# Substitutions in a minibinder against D,D-heptose 1,7-bisphosphate phosphatase

The target is bacterial D,D-heptose 1,7-bisphosphate phosphatase.

Target sequence: MSTERKAIFLDRDGVINQEINYLHKIEDFKFTDNCISALKLLQSAGYSLFIVTNQAGIGRGYYSESDFHNLMNWLDTELAKHGVNITDIEFCPHHPTGATGIYKRYCTCRKPKPGMLLNLIGKHDVDVSKSFMVGDKFSDLEAAEAAGIEKCILVKTGHAFRTENTPSRWQIFDSLFSFAQKLNQDS

Starting binder sequence: NRTAKLKKELEESLKKLKKGEGSKAEIYEDIAYKFKELVENASSGDQAKIAIKAYKEIRKEFKDPDDLEEMYFYLDDEDREEFKEAFEKAENQ

The predicted pose of the binder on its target:
Amino acid sequence: MSTERKAIFLDRDGVINQEINYLHKIEDFKFTDNCISALKLLQSAGYSLFIVTNQAGIGRGYYSESDFHNLMNWLDTELAKHGVNITDIEFCPHHPTGATGIYKRYCTCRKPKPGMLLNLIGKHDVDVSKSFMVGDKFSDLEAAEAAGIEKCILVKTGHAFRTENTPSRWQIFDSLFSFAQKLNQDS
Amino acid sequence: NRTAKLKKELEESLKKLKKGEGSKAEIYEDIAYKFKELVENASSGDQAKIAIKAYKEIRKEFKDPDDLEEMYFYLDDEDREEFKEAFEKAENQ
């Protein structure tokens, strides 16, 4: 591997945007507090930024892949206004029991399976030993561990959890921003 | 037989959970998906008996209320609600 990059892999819902279940409309999108500032800090620390998101609402028929891509294109444009670049995005539209048609399957990409992360790691020559996963759900972090990412960050801005029941190997932060501040302080 | 296969796969997931083997997130999702399918596909008396037996096996593994609550923290919102619905249906039988 001639060039290795360090990465921050990010869940979207509950990390970047406020969780409203099945977010697919631009007018409903709201950043988590200080999210753009957090992304700027992480990028300035030399990390490539990736989004890794389960989008089972597509397979369930609540919105289309076109709706998802329209929202993500808008998000790219909004972040670019602030000098933030998302290097790549992976999403999984499948669900094994709740979806219909071609989306109804036991896939290898839906978190906690590592398929989306493995694709990005391979495609972008990512150094997993220098990289982080940031999620709001236990399944996000187990997907990262299955992909070989040991640095797993759980944030409180999305899915509810009890800190006393969280595996001790995961670091917990109030938000993506508080993690970004800590990471910037330690570098 | 699909019902028998689902029941066997569910039992394998419960054994992994009991032994502390593998990814908890995958195990909890496998339990939720396969149990939901067992309950929803139960169209005969024999299939219903198999679903009720699966319910009882899950209940034995999750006797402590905190155990079931942990599973719920791993599941996304709709998977959790679908599992709860199937679990309550089997409980009432």

Every structure and every effect on binding described here is computed rather than measured.

## Trial 1

Problem: What does E78D, in the binder's helix 5, do to predicted affinity?

Solution: Predicted affinity is about the same. Glu78 forms a salt bridge with target Arg60 and hydrogen bonds with target Tyr22 and Tyr62. The shorter aspartate keeps only the Tyr22 bond, and the contacts do not explain why the losses cost so little. The starting design remains the incumbent, the best so far.

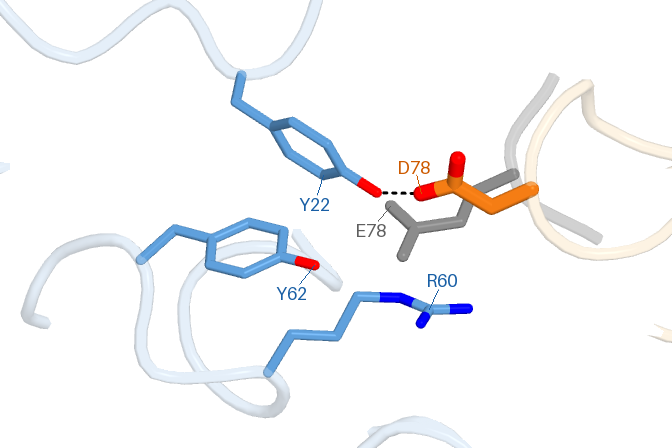
E78D beside target Tyr22, Arg60 and Tyr62, with the old side chain gray, the new one orange and target residues blue. In every panel, a dashed line is a polar contact in that particular model; the discussion ignores those that don't recur across predictions.

## Trial 2

Problem: How does the binder fare with A25L in helix 2?

Solution: It is predicted to bind far worse. Ala25 nestles against target Pro112, Ser139 and Glu142, and its backbone hydrogen-bonds to that glutamate. The variant cannot be placed reliably on the target, plausibly because leucine is too large for this spot. Ala25 stays.

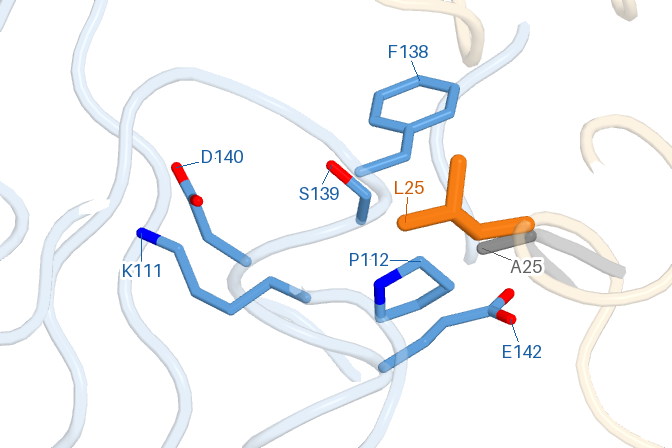
A25L overlaid on the earlier design's pose, near target Pro112, Ser139 and Glu142.

## Trial 3

Problem: What follows when Y33W exchanges one aromatic ring for another in helix 2?

Solution: Predicted affinity is lower. Both rings lie against target His95, Pro96 and Tyr106, but only tyrosine hydrogen-bonds to target Arg110. The missing hydroxyl may explain the drop, although binder Glu29 also shifts from target Pro112 to Arg110. The incumbent stands.

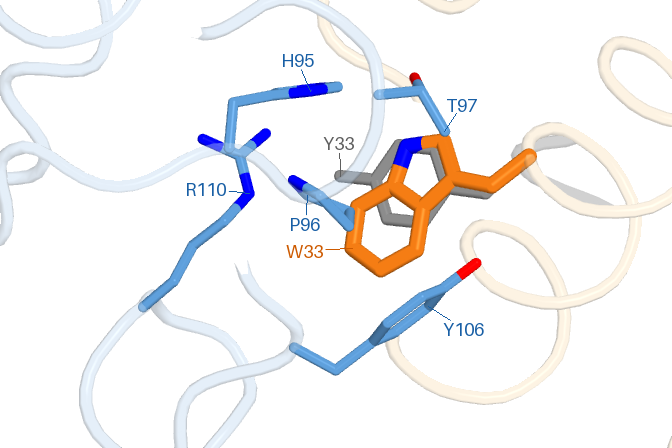
Y33W among target His95, Pro96, Tyr106 and Arg110.

## Trial 4

Problem: What is the effect of E26Y/E37S, which replaces two acids in helix 2?

Solution: The variant is predicted to bind far more weakly. Glu26 rests on target Pro112 and pairs with target Lys113, whereas Glu37 only grazes target Thr97 and Tyr106. Losing the salt bridge may contribute, but no dependable model of the complex emerges, and this trial cannot separate the substitutions. Neither is kept.

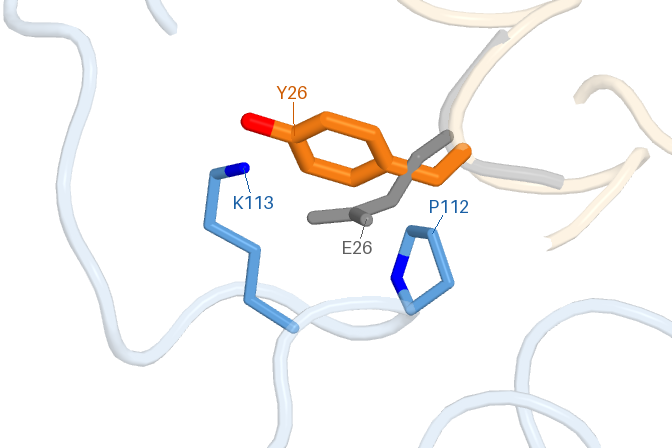
E26Y superimposed on the earlier design's pose, beside target Pro112 and Lys113.

## Trial 5

Problem: How does Y33K, a lysine in helix 2, compare with the incumbent?

Solution: Predicted affinity is far lower, and the binder's placement becomes uncertain. Lysine removes the ring that covers target His95, Pro96 and Tyr106 and would bring positive charge near target Arg110. Either could explain why it fares worse than tryptophan. Tyr33 stays.

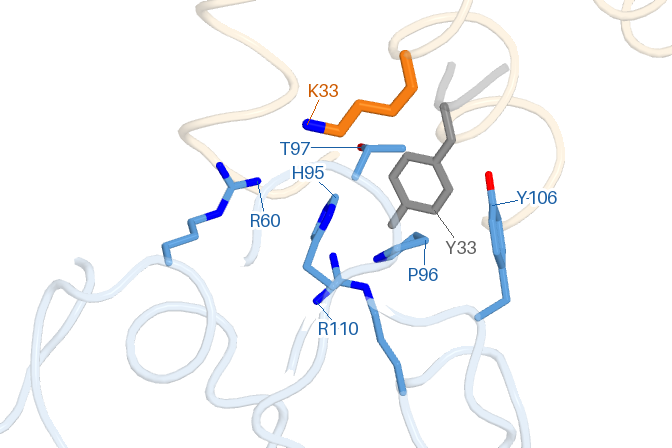
Y33K with target His95, Pro96, Tyr106 and Arg110.

## Trial 6

Problem: What happens with F73L in helix 4?

Solution: The design is predicted to bind more tightly. Phe73 leans on target Phe161 and Arg162, while leucine touches target Phe138, Phe161 and Asn165. Both make a backbone hydrogen bond to target His159. The branched side chain may fit better against Phe138, outweighing a lost hydrogen bond between binder Tyr74 and target Glu142. This becomes the incumbent.

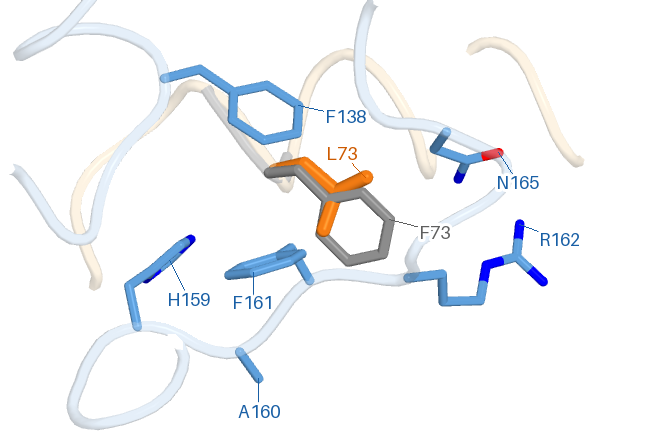
F73L near target Phe138, His159, Phe161, Arg162 and Asn165.

## Trial 7

Problem: With F73L in place, what does E29Q in helix 2 do?

Solution: Predicted affinity is higher. In the incumbent, Glu29 forms a salt bridge with target Arg110. Glutamine instead hydrogen-bonds to the backbone of target Lys111 while staying against target Pro112. Its amide can donate a hydrogen bond, unlike a carboxylate, which may suit this loop. Binder Glu37 also gains a bond to target Tyr106. E29Q is carried forward.

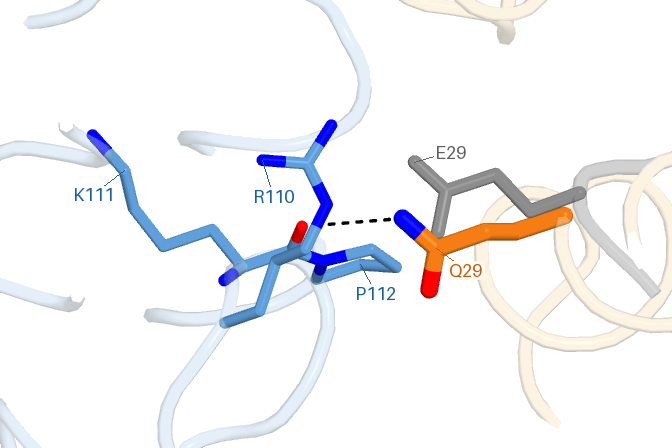
E29Q alongside target Arg110, Lys111 and Pro112.

## Trial 8

Problem: How does E78D in helix 5 perform on the F73L/E29Q incumbent?

Solution: This time the variant is predicted to bind better. Aspartate preserves the salt bridges that Glu78 now makes with target Arg60 and Arg110, gives up a hydrogen bond to target Tyr22, and settles against Arg60. Binder Asp76 gains a bond to target Asn54, though binder Asp77 approaches the like-charged target Glu19. The contrast with trial 1 suggests that the preferred length of this acid depends on the surrounding interface. E78D joins the incumbent.

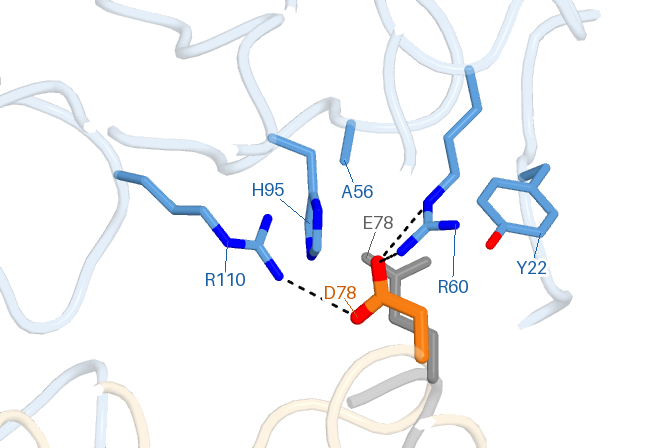
E78D with target Tyr22, Ala56, Arg60 and Arg110.

## Trial 9

Problem: What does E26Y in helix 2 do as a single substitution?

Solution: The design is predicted to bind more weakly. Tyrosine touches target Pro112 and Lys113 but cannot reproduce glutamate's salt bridge to the lysine. That loss probably contributes, along with lost hydrogen bonds from binder Lys36 and Asp76 to target Thr97 and Ser139, respectively. Glu26 stays.

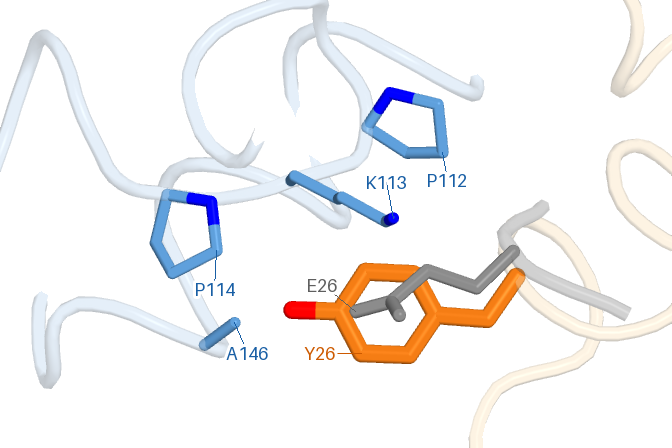
E26Y near target Pro112, Lys113, Pro114 and Ala146.

## Trial 10

Problem: How does predicted binding respond to D77P at the start of helix 5?

Solution: It is essentially unchanged. Asp77 hydrogen-bonds to target His159 but sits near the negative target Glu19, whereas proline simply rests against His159. Relief from repulsion may offset the lost bond, and a helix's first turn often tolerates proline. The incumbent is retained.

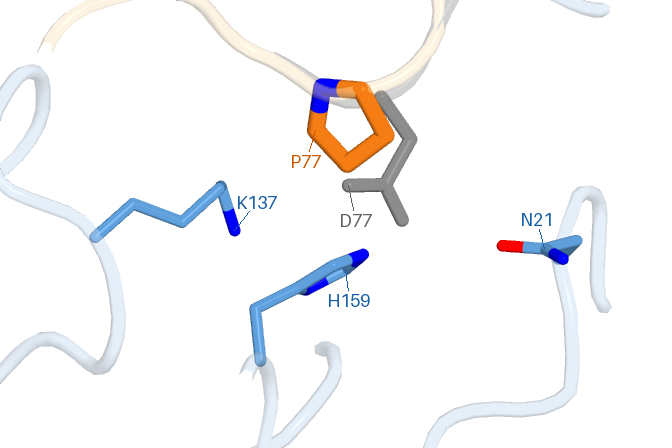
D77P beside target Asn21, Lys137 and His159.

## Trial 11

Problem: What comes of K36V in helix 2?

Solution: The variant is predicted to bind about as well. Lys36 touches and hydrogen-bonds to target Thr97, but lies near the positive target Arg60. Valine scarcely reaches Thr97, so removing both a useful contact and a repulsion may balance out. The substitution is not kept.

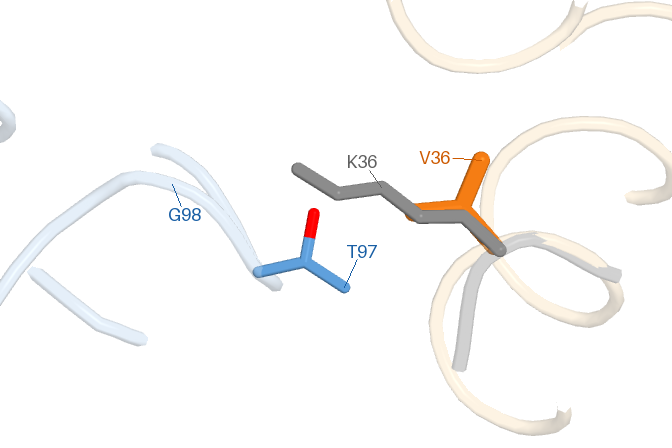
K36V next to target Thr97 and Gly98.

## Trial 12

Problem: What happens when A25G/E82D shortens side chains in helices 2 and 5?

Solution: Predicted affinity hardly moves. Gly25 loses alanine's packing but retains the backbone bond to target Glu142, and Asp82 preserves the salt bridge with target Arg60. Those surviving polar contacts may suffice, although opposing effects could be hidden within the pair. The incumbent stands.

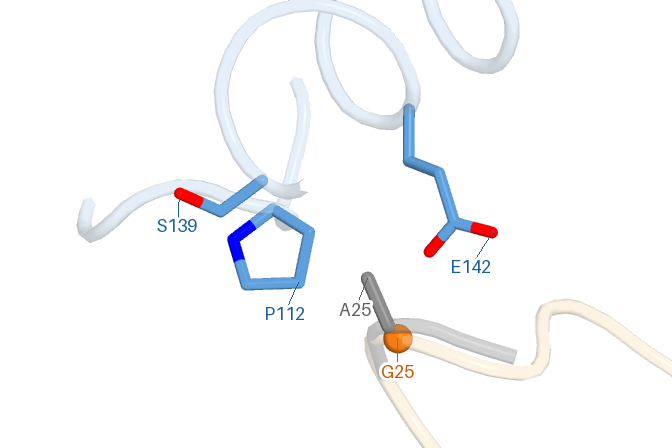
A25G with target Pro112, Ser139 and Glu142.

## Trial 13

Problem: How does K36E/D77E, in helices 2 and 5, compare?

Solution: It is predicted to bind more tightly. Glu36 keeps the contacts with target Thr97 without putting positive charge near target Arg60. Glu77 loses the bond to target His159 and remains close to target Glu19. Elsewhere, target Lys113 trades binder Glu26 for Gln29 and Asp30, and binder Glu40 pairs with target Lys104. A more acidic helix 2 plausibly suits this basic surface, but neither substitution can be credited alone. Both enter the incumbent.

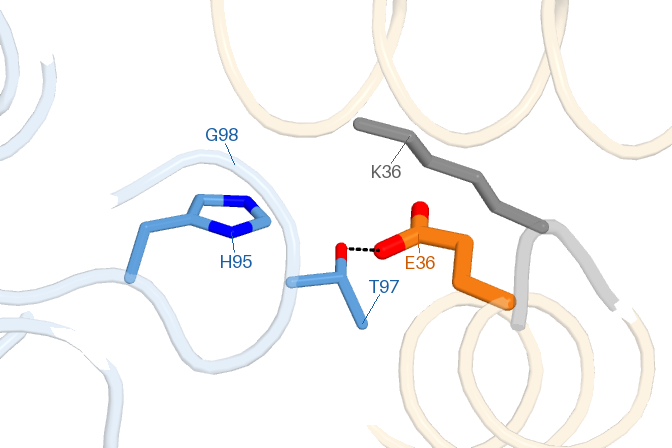
K36E near target His95, Thr97 and Gly98.

## Trial 14

Problem: What is the result of Y33W/D79N, in helices 2 and 5?

Solution: The design is predicted to bind far worse. Binder Tyr33 and Asp79 both engage target His95 and Arg110. The substitutions remove the hydroxyl and the charge that hold this arginine, a possible cause, though the modelled complex is too uncertain to show new contacts. Y33W alone lowers predicted affinity in trial 3, but D79N's share is unknown. Neither is kept.

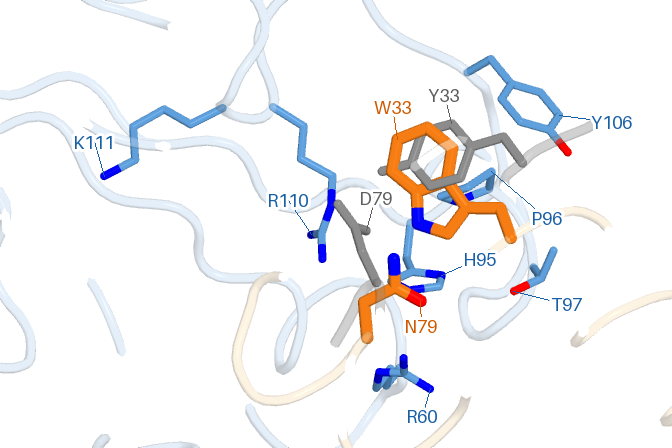
Y33W/D79N among target Arg60, His95, Pro96, Tyr106 and Arg110.

## Trial 15

Problem: What does L73W in helix 4 do?

Solution: Predicted affinity stays roughly level. Leu73 now contacts target Phe138 and Asn165, while tryptophan spreads over target Phe138, Ala160, Phe161 and Arg162. The site apparently has room for a large ring, but broader contact brings no clear gain. Leu73 stays.

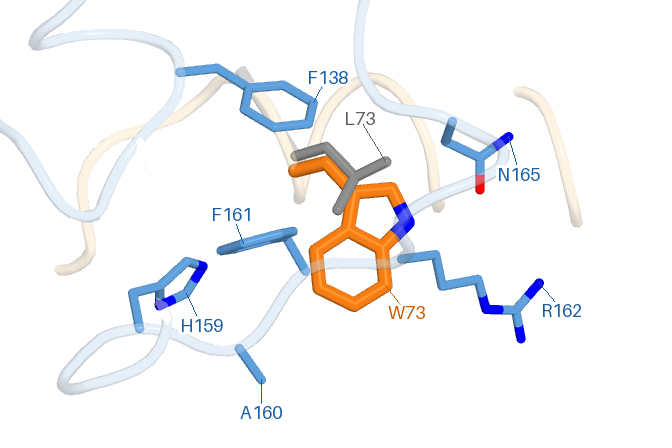
L73W beside target Phe138, Ala160, Phe161, Arg162 and Asn165.

## The final design

The best design comes from trial 13 and carries E29Q/K36E/F73L/D77E/E78D. It is predicted to bind far better than the starting design, with a confidently modelled interface.

Final sequence: NRTAKLKKELEESLKKLKKGEGSKAEIYQDIAYKFEELVENASSGDQAKIAIKAYKEIRKEFKDPDDLEEMYLYLDEDDREEFKEAFEKAENQ

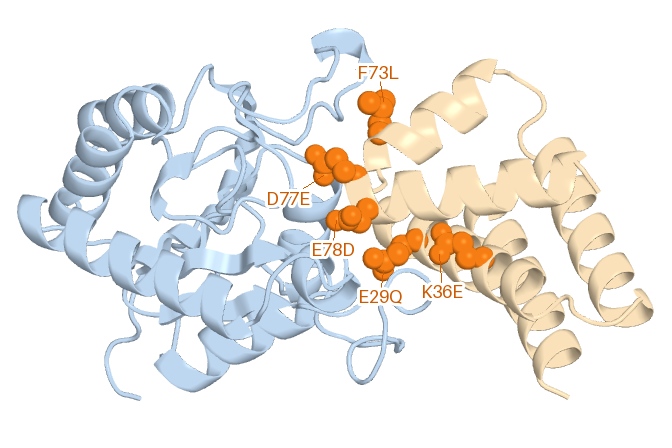
The final complex, with the target pale blue, the binder pale orange and side chains that differ from the start as orange spheres.

## What the predictions favor

The predictions favor acidic and hydrogen-bonding side chains facing the target's basic residues. Binder Asp76 and Asp79 pair with target Arg110, and binder Asp78 and Glu82 with target Arg60. On helix 2, Asp30 and Glu40 meet target Lys113 and Lys104, neutral Gln29 reaches the backbone of target Lys111, and Glu36 bonds to target Thr97.

For packing, they favor a small residue at binder position 25, beside target Pro112 and Glu142, and tyrosine at 33, which supplies both a ring and a hydroxyl. Binder Leu73 and Tyr74 cover target Phe138, with tryptophan about as good at 73.

The changes to avoid are bulk at 25, tryptophan or lysine at 33, tyrosine in place of Glu26, and the Y33W/D79N pair. A substitution that makes no predicted difference, as E78D does at first, can be worth retesting once other positions have changed.